# Side-chain edits to a minibinder on the loops of a DUF192 domain

The surface that the binder covered was built mostly from loops, with exposed prolines, aliphatic side chains and aromatic rings bordered by a few charges. It belongs to a DUF192 domain-containing protein from Candidatus Giovannonibacteria, and the binder was a 79-residue minibinder. All structures and binding effects here were computed, and would need testing in the laboratory.

Target sequence: MTNKLTKAPELKIETVNKEEGLANPSQRYLKIGQTVFEVELADDQTKRSLGLSGRKFLAEGDGLLFIFEKPDLYPFWMKEMNFPIDIIWIDEDKKIIDLTEDVRHDSYPQIFVSKNPALYVLEVNAGTIKKYEIKIGEEIFLSE

Starting binder: DDDDYLRVKVRYKDSDADIFILKADPDGDELSLALIWDGGVNTYRVVIDDGIPDITSVDDDVDDDEIELIFLIIAELFL

This is the structural model for those sequences.
Amino acid sequence: MTNKLTKAPELKIETVNKEEGLANPSQRYLKIGQTVFEVELADDQTKRSLGLSGRKFLAEGDGLLFIFEKPDLYPFWMKEMNFPIDIIWIDEDKKIIDLTEDVRHDSYPQIFVSKNPALYVLEVNAGTIKKYEIKIGEEIFLSE
Amino acid sequence: DDDDYLRVKVRYKDSDADIFILKADPDGDELSLALIWDGGVNTYRVVIDDGIPDITSVDDDVDDDEIELIFLIIAELFL
């Protein structure tokens, strides 16, 4: 067997766990089928590293949309999180490619990652996928 | 610090695999892994005791080929 170890460009730490104040008011709307979410954008490294860390709750219908620079496998974990979430993994064609339900807030160091490369990752309250019957293959629509 | 996780890319049994490895404890005796291989994603915990890795699936039924691959990676990098 040839064991080809690729030096990653850098060892990456993508954490959604950090307690701090909230200051980023970017709001967009994201639609899946007939369901509309009000989402904050995590569209730079600082916002993505912060995630939902330190928040006490997420209102129903709210979410955090991670936007990356390129499709890839992005590891997620629940460090310093206070409530459980669902994770919706979305590719460059804005199609849902994977779903991770009921991610416990105390699951660190468990790693969550999609089966296929994602360009967007949507975090919502646990139970959202089941409640709105969100399915792999559905297209998302992101407003301006 | 800088190296909170490691990403390993390998080709195993004619399929590409990606492995993410996170230290589960400060001393590095326990590791959390996610393996993306052959269209699936499975997570594992590895406890290294006296140079002997004990590999346990977190949520799913165990795949013998995946256990073999994880063992080989652990032996190469941590043993």

The starting binder faced the target with four strands and their adjoining loops. Its F20 lay against target L73, P75 and I111, its L22 against W77, Y108, P109 and I111, and its Y5 against P75 and W77. Binder S32 hydrogen-bonded to the backbone of target P109, and binder R7 formed a salt bridge with target D72. Each variant was made from, and compared with, the best design so far.

## 1. F20V + D59N

F20V + D59N was predicted to destabilize the complex greatly, and the variant had no reliable pose. Binder F20, on strand 2, had spanned target L73, P75 and I111, a patch that the much shorter valine probably could not cover. Loop residue D59 had no stable contact with the target, although its edit may also have contributed.

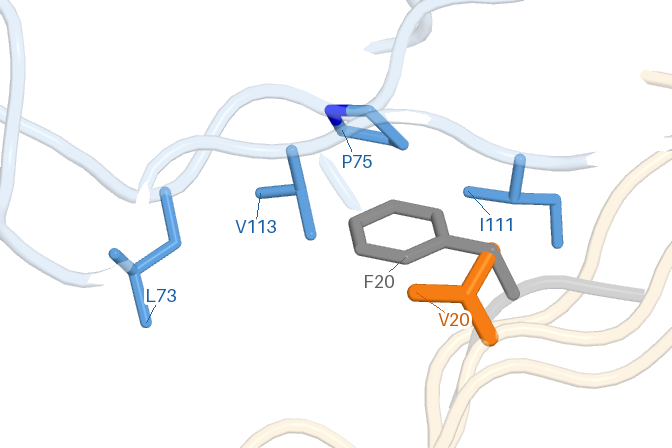
F20V near target L73, P75, I111 and V113, with the old side chain in gray, the new one in orange and target residues in blue. In every panel, a dashed line is a polar contact in that particular model; the text goes by what most predictions agree on, which may be fewer bonds.

## 2. S32M + V41Y

The predicted effect of S32M + V41Y was strongly negative. On strand 3, methionine touched target P109 and Q110 but lost serine's hydrogen bond to the P109 backbone. On strand 4, the tyrosine lay against target V113, whereas valine had met K115. The binder shifted, perhaps because two larger side chains no longer fitted the original arrangement.

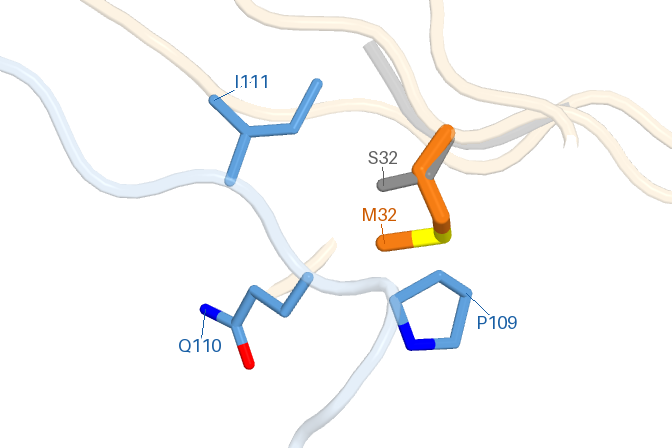
S32M beside target P109, Q110 and I111.

## 3. Y5R + S32F

Y5R + S32F gave a far poorer predicted binder. In the N-terminal loop, arginine kept tyrosine's contact with target W77, lost P75 and brought a positive charge close to target K79. Phenylalanine at 32 still touched target P109 but had no hydroxyl to offer its backbone. The pose moved, and a new contact between binder A24 and target Y108 apparently did not compensate.

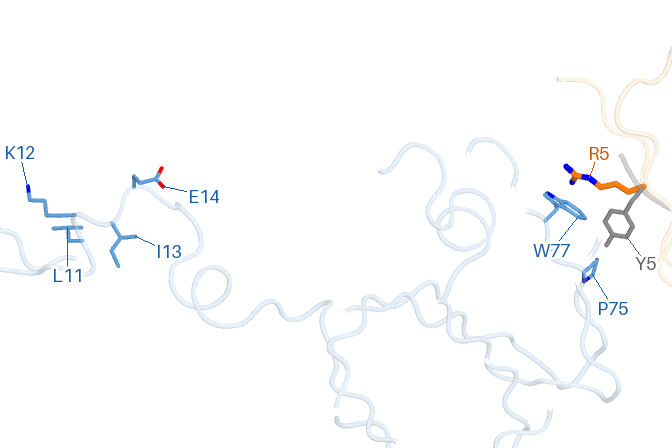
Y5R with target P75, W77 and residues L11 to E14.

## 4. D4K + K9I

With D4K + K9I, the variant was predicted to bind much worse, and it could not be placed on the target with confidence. Neither loop residue D4 nor strand 1 residue K9 had made a lasting target contact, so the contacts did not explain the result. An effect on the binder's own fold or charge distribution was possible.

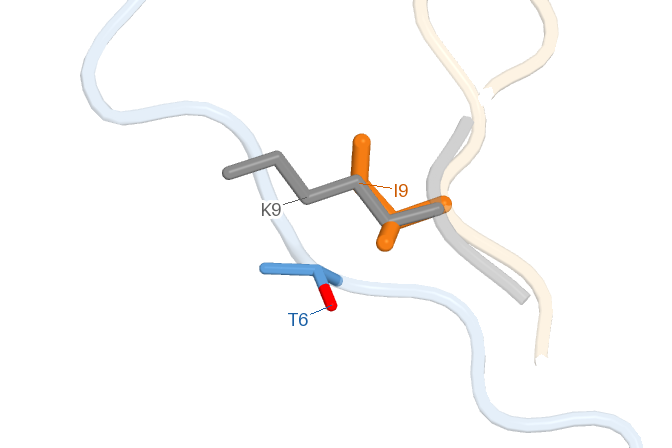
K9I with target T6.

## 5. S32F + I36L

S32F + I36L was predicted to impair binding severely. Leucine at 36, on strand 3, retained target L73 and V113 and added K115. F32 again lacked the hydrogen bond to target P109, and the binder again shifted, bringing its A24 against target Y108. The resemblance to variant 3 pointed to S32F as the likelier cause.

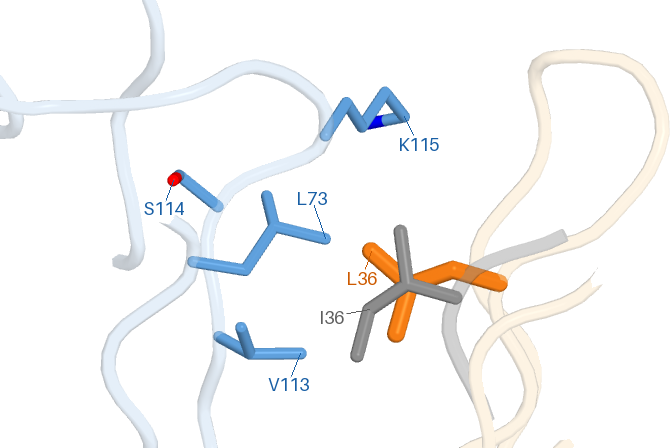
I36L among target L73, V113, S114 and K115.

## 6. K23V + I36V

K23V + I36V left predicted binding essentially unchanged, and the starting design stayed in place. Position 23, on strand 2, exchanged a marginal contact with target P109 for one with Y108. V36 kept target L73 and V113 and also reached K115. In the shifted pose, binder D3 formed a salt bridge with target K79 and a hydrogen bond to Y108, yet these brought no net predicted gain.

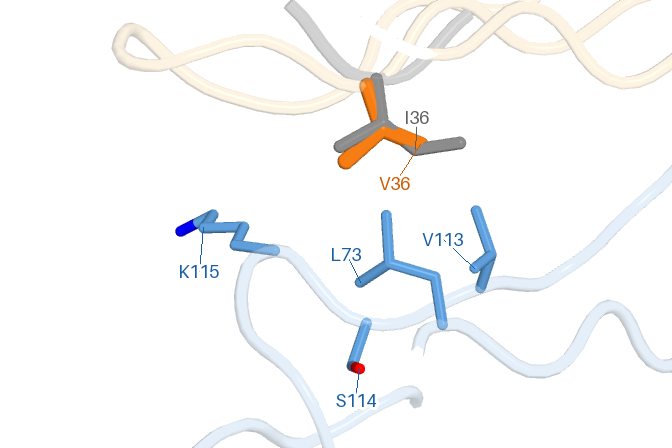
I36V next to target L73, V113, S114 and K115.

## 7. A24V + T43N

A24V + T43N was predicted to stabilize the complex, and this variant became the best design so far. On strand 4, T43 had only grazed target Q110 and I111, while asparagine rested against Q110 and hydrogen-bonded to the I111 backbone. Its amide reaches farther than threonine's hydroxyl, which may suit this exposed stretch of main chain. Loop residue V24 kept alanine's contact with target P109 while offering more nonpolar surface.

The pose shifted, and either edit could have supplied the gain. Both were carried forward.

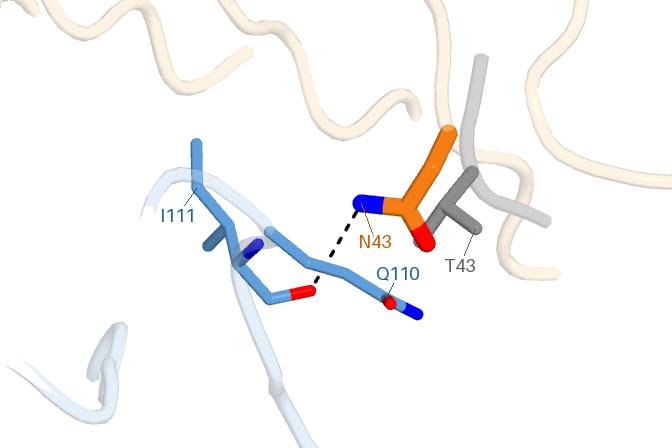
T43N alongside target Q110 and I111.

## 8. F20Y + L22N

For F20Y + L22N, the predicted effect was sharply negative, with no dependable pose. These strand 2 neighbors had together covered target L73, P75, W77, P109 and I111. A hydroxyl at 20 and an amide at 22 would put polar groups on a largely nonpolar patch, where they might shed water without finding new partners.

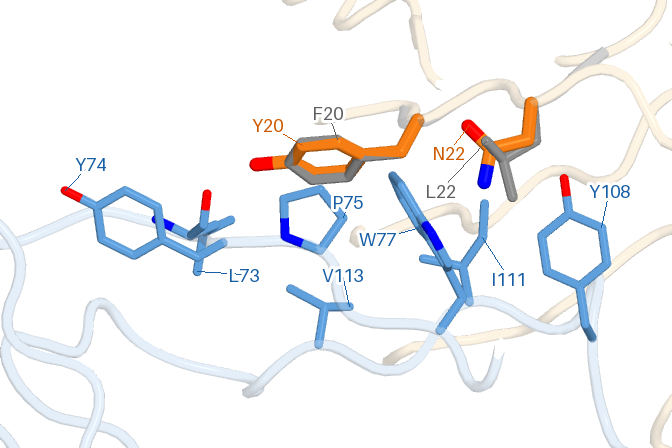
F20Y + L22N with target L73, P75, W77, Y108 and I111.

## 9. F20M + V41I

The F20M + V41I variant was predicted to bind worse. Methionine held on to target L73 and P75 but traded I111 for V113, and I41 added target S114 to V113 and K115. Elsewhere, binder L22 lost target I111 and binder I36 lost target L73. A flexible chain may have organized this nonpolar cluster less well than the flat phenyl ring.

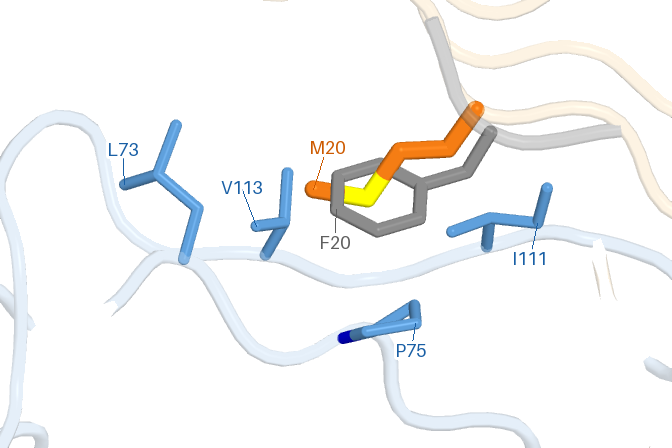
F20M amid target L73, P75, I111 and V113.

## 10. F20R + L22I

F20R + L22I was predicted to destabilize the complex substantially. Arginine formed a salt bridge with target D72, hydrogen-bonded to the L73 backbone and still touched P75, but gave up the ring's packing against L73 and I111. I22 exchanged target P109 for Y108, and binder I36 lost target L73. The new polar bonds seemed a poor trade for nonpolar coverage.

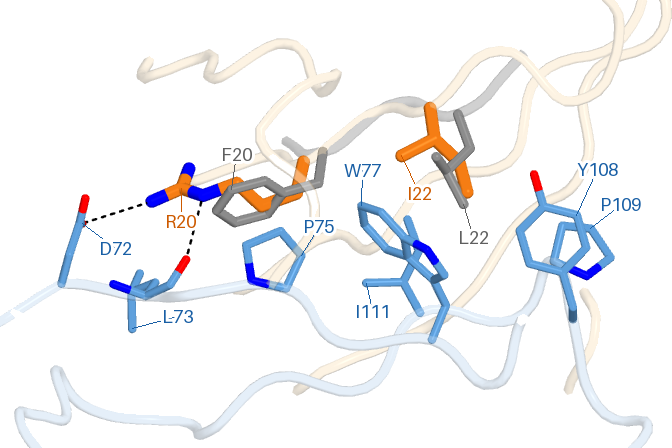
F20R + L22I with target D72, L73, P75, W77, P109 and I111.

## 11. D1V + V41Y

D1V + V41Y produced a poorer predicted binder. The N-terminal residue had no persistent target contact as either aspartate or valine. Y41 kept target V113 and K115 and added a hydrogen bond to the I111 backbone, so the contacts gave no clear reason for the decline. The ring may have crowded binder N43, which had been bonded to the backbone of the same target residue.

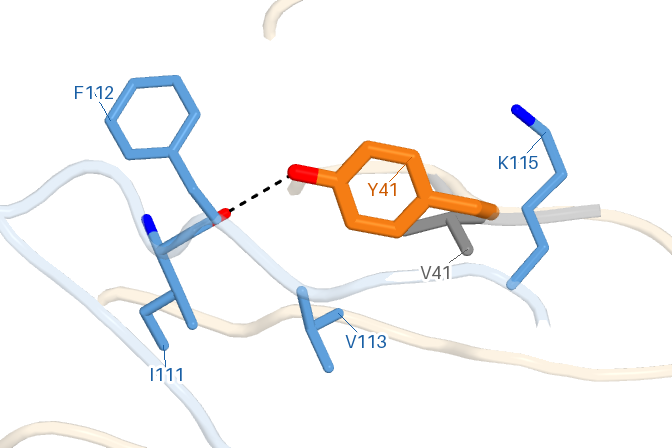
V41Y near target I111, F112, V113 and K115.

## 12. F20T + S32Y

After F20T + S32Y, predicted binding was much worse. The small threonine reached target P75 and I111 but not L73, and Y32 touched target P109 without serine's hydrogen bond. Binder R7 gained packing and a backbone hydrogen bond at target L73, while binder V41 and R45 lost target V113 and P109, respectively. Both edits removed an existing interaction, and their costs could not be separated.

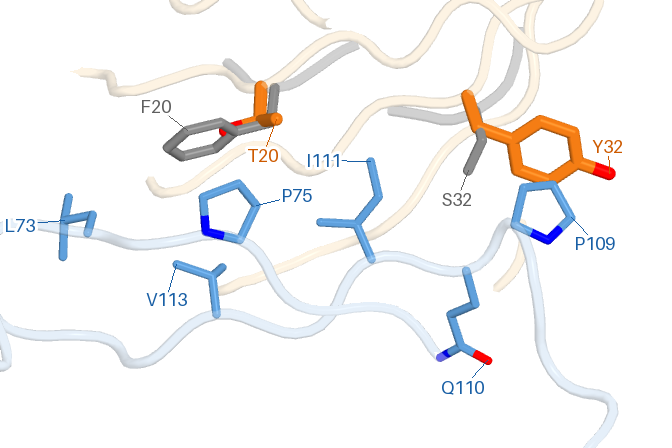
F20T + S32Y with target L73, P75, P109, Q110 and I111.

## 13. Y5R + A34Y

Y5R + A34Y was predicted to impair binding heavily, and no trustworthy pose emerged. The first edit removed the ring that had lain against target P75 and W77. The second put a large ring on strand 3, where a methyl group already reached target I111 and there was probably little spare room.

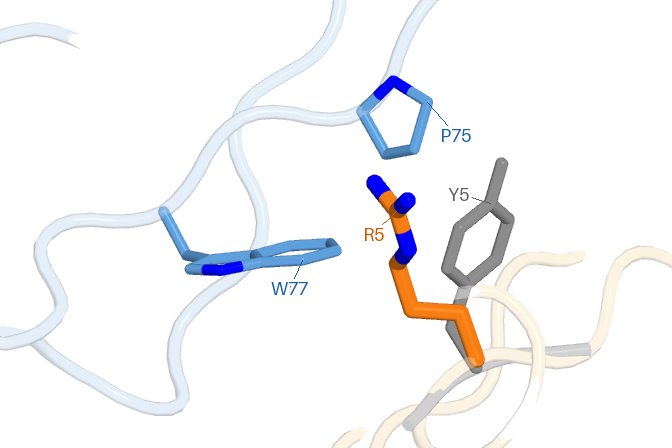
Y5R beside target P75 and W77.

## 14. V24K + L33F

The V24K + L33F variant was a much poorer predicted binder. Lysine still touched target P109, F33 lost leucine's faint contact with target I111, and the pose moved. These small contact changes hardly explained so large a decline. Side chains alternate along a strand, so position 33 probably faced the binder's core, where a bulkier residue could have distorted the sheet.

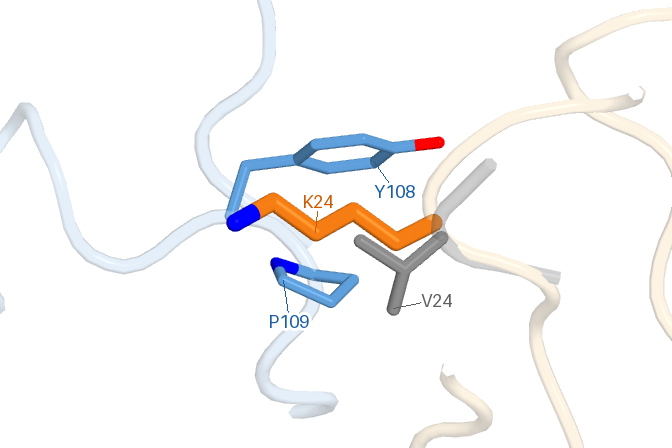
V24K with target Y108 and P109.

## 15. L22F + G39T

L22F + G39T had a large negative predicted effect and left the binder's placement uncertain. Binder L22 had fitted against target W77, P109 and I111, and a rigid ring may not have matched that space. G39 had only brushed target K115, but glycine permits loop conformations that threonine resists, so either edit could have been responsible.

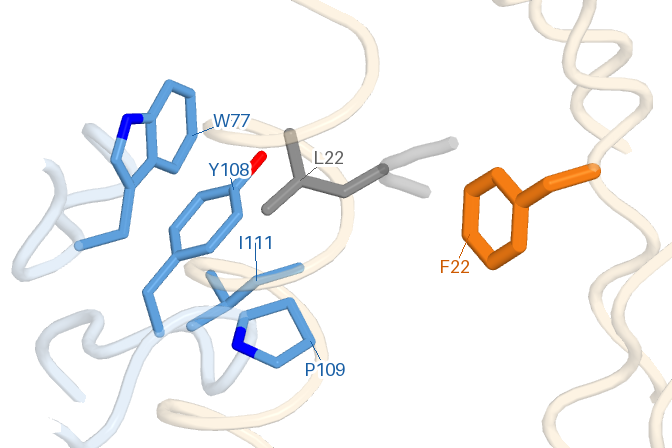
L22F among target W77, Y108, P109 and I111.

## 16. D1M + D18N

D1M + D18N was predicted to improve binding, and both edits were carried forward in the new best design so far. Aspartate at the N terminus had made no steady contact, whereas methionine packed against target F68. Its long, flexible chain may have reached a ring that the valine of variant 11 could not. On strand 2, N18 kept the contact with target L73 while removing a negative charge beside that nonpolar residue. Neither edit was tested alone.

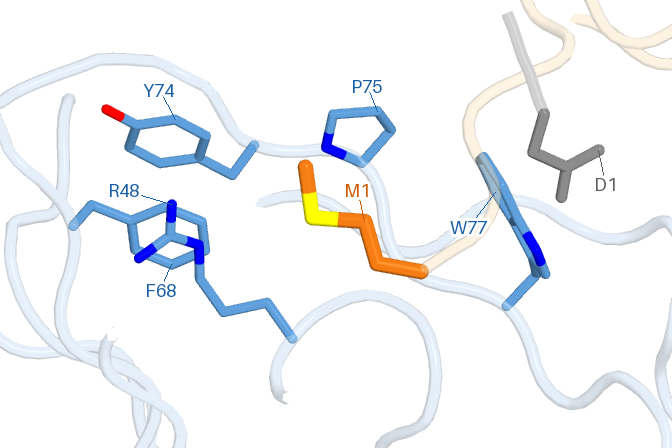
D1M with target R48, F68, Y74, P75 and W77.

## 17. Y5R + S32F

On this updated background, Y5R + S32F was predicted to bind far worse. R5 touched target W77 and made a main-chain hydrogen bond with target V16, but lost P75 and sat near the like charge of K79. F32 could not replace serine's bond to target P109. As the pose shifted, binder M1 left target F68 and binder R45 left P109. The accumulated edits had not made this pair tolerable.

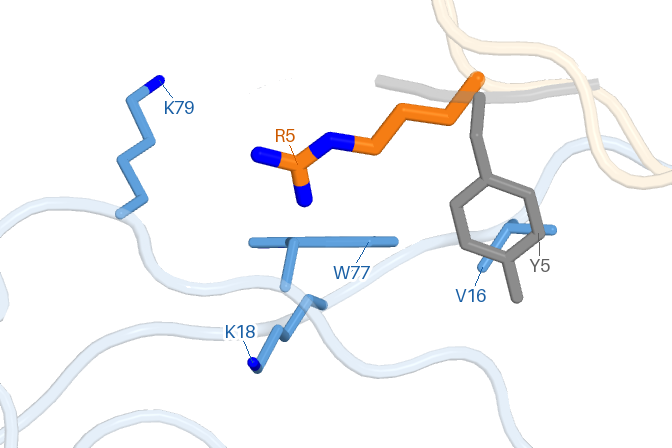
Y5R near target V16, K18, W77 and K79.

## 18. Y5D + R45Y

Y5D + R45Y was predicted to destabilize the complex. Aspartate touched target W77 but not P75, and binder M1 lost target F68. On strand 4, Y45 kept target P109 and added Q110. Since replacements of either charge at position 5 had lost P75, the missing ring seemed a better common explanation than repulsion alone.

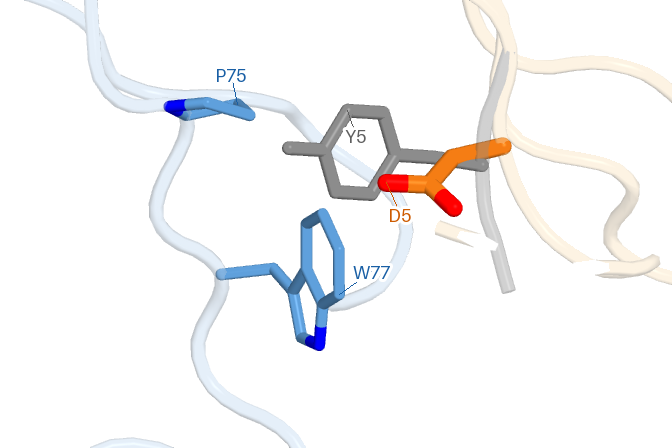
Y5D next to target P75 and W77.

## The resulting design

The best design overall was variant 16, which differed from the start by D1M + D18N + A24V + T43N. It was predicted to bind better than the starting design, and its interface was modelled with confidence.

Final binder: MDDDYLRVKVRYKDSDANIFILKVDPDGDELSLALIWDGGVNNYRVVIDDGIPDITSVDDDVDDDEIELIFLIIAELFL

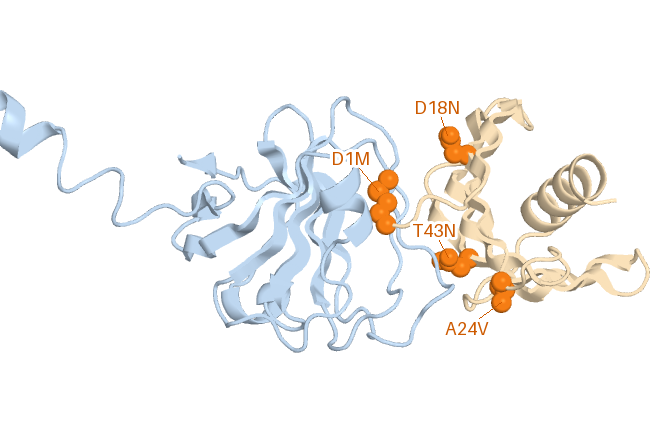
The whole final complex, with the target in pale blue, the binder in pale orange and the side chains that differ from the start as orange spheres.

## What this target wants from a binder

The predictions favored close nonpolar coverage of target L73, P75, W77, P109 and I111. In the binder, that meant phenylalanine at 20, leucine at 22 and tyrosine at 5, supported by a small residue at 34 and compact aliphatic side chains at 24, 36 and 41. Every variant that replaced F20, L22 or Y5 was a poorer predicted binder, although each also carried a second edit.

Around that patch, the favored design used small polar side chains to bond to the target backbone, with binder S32 at target P109 and binder N43 at target I111. It kept the salt bridge from binder R7 to target D72 and the packing of binder R45 against target P109. It also had a neutral residue at 18 and a methionine at 1 that reached target F68.

The predictions argued against bulk at binder positions 32, 34 and 41, charged residues at 5, and polar groups at 20 and 22. Added hydrogen bonds or salt bridges did not rescue variants that gave up the central packing, and positions with little target contact were not necessarily safe to edit.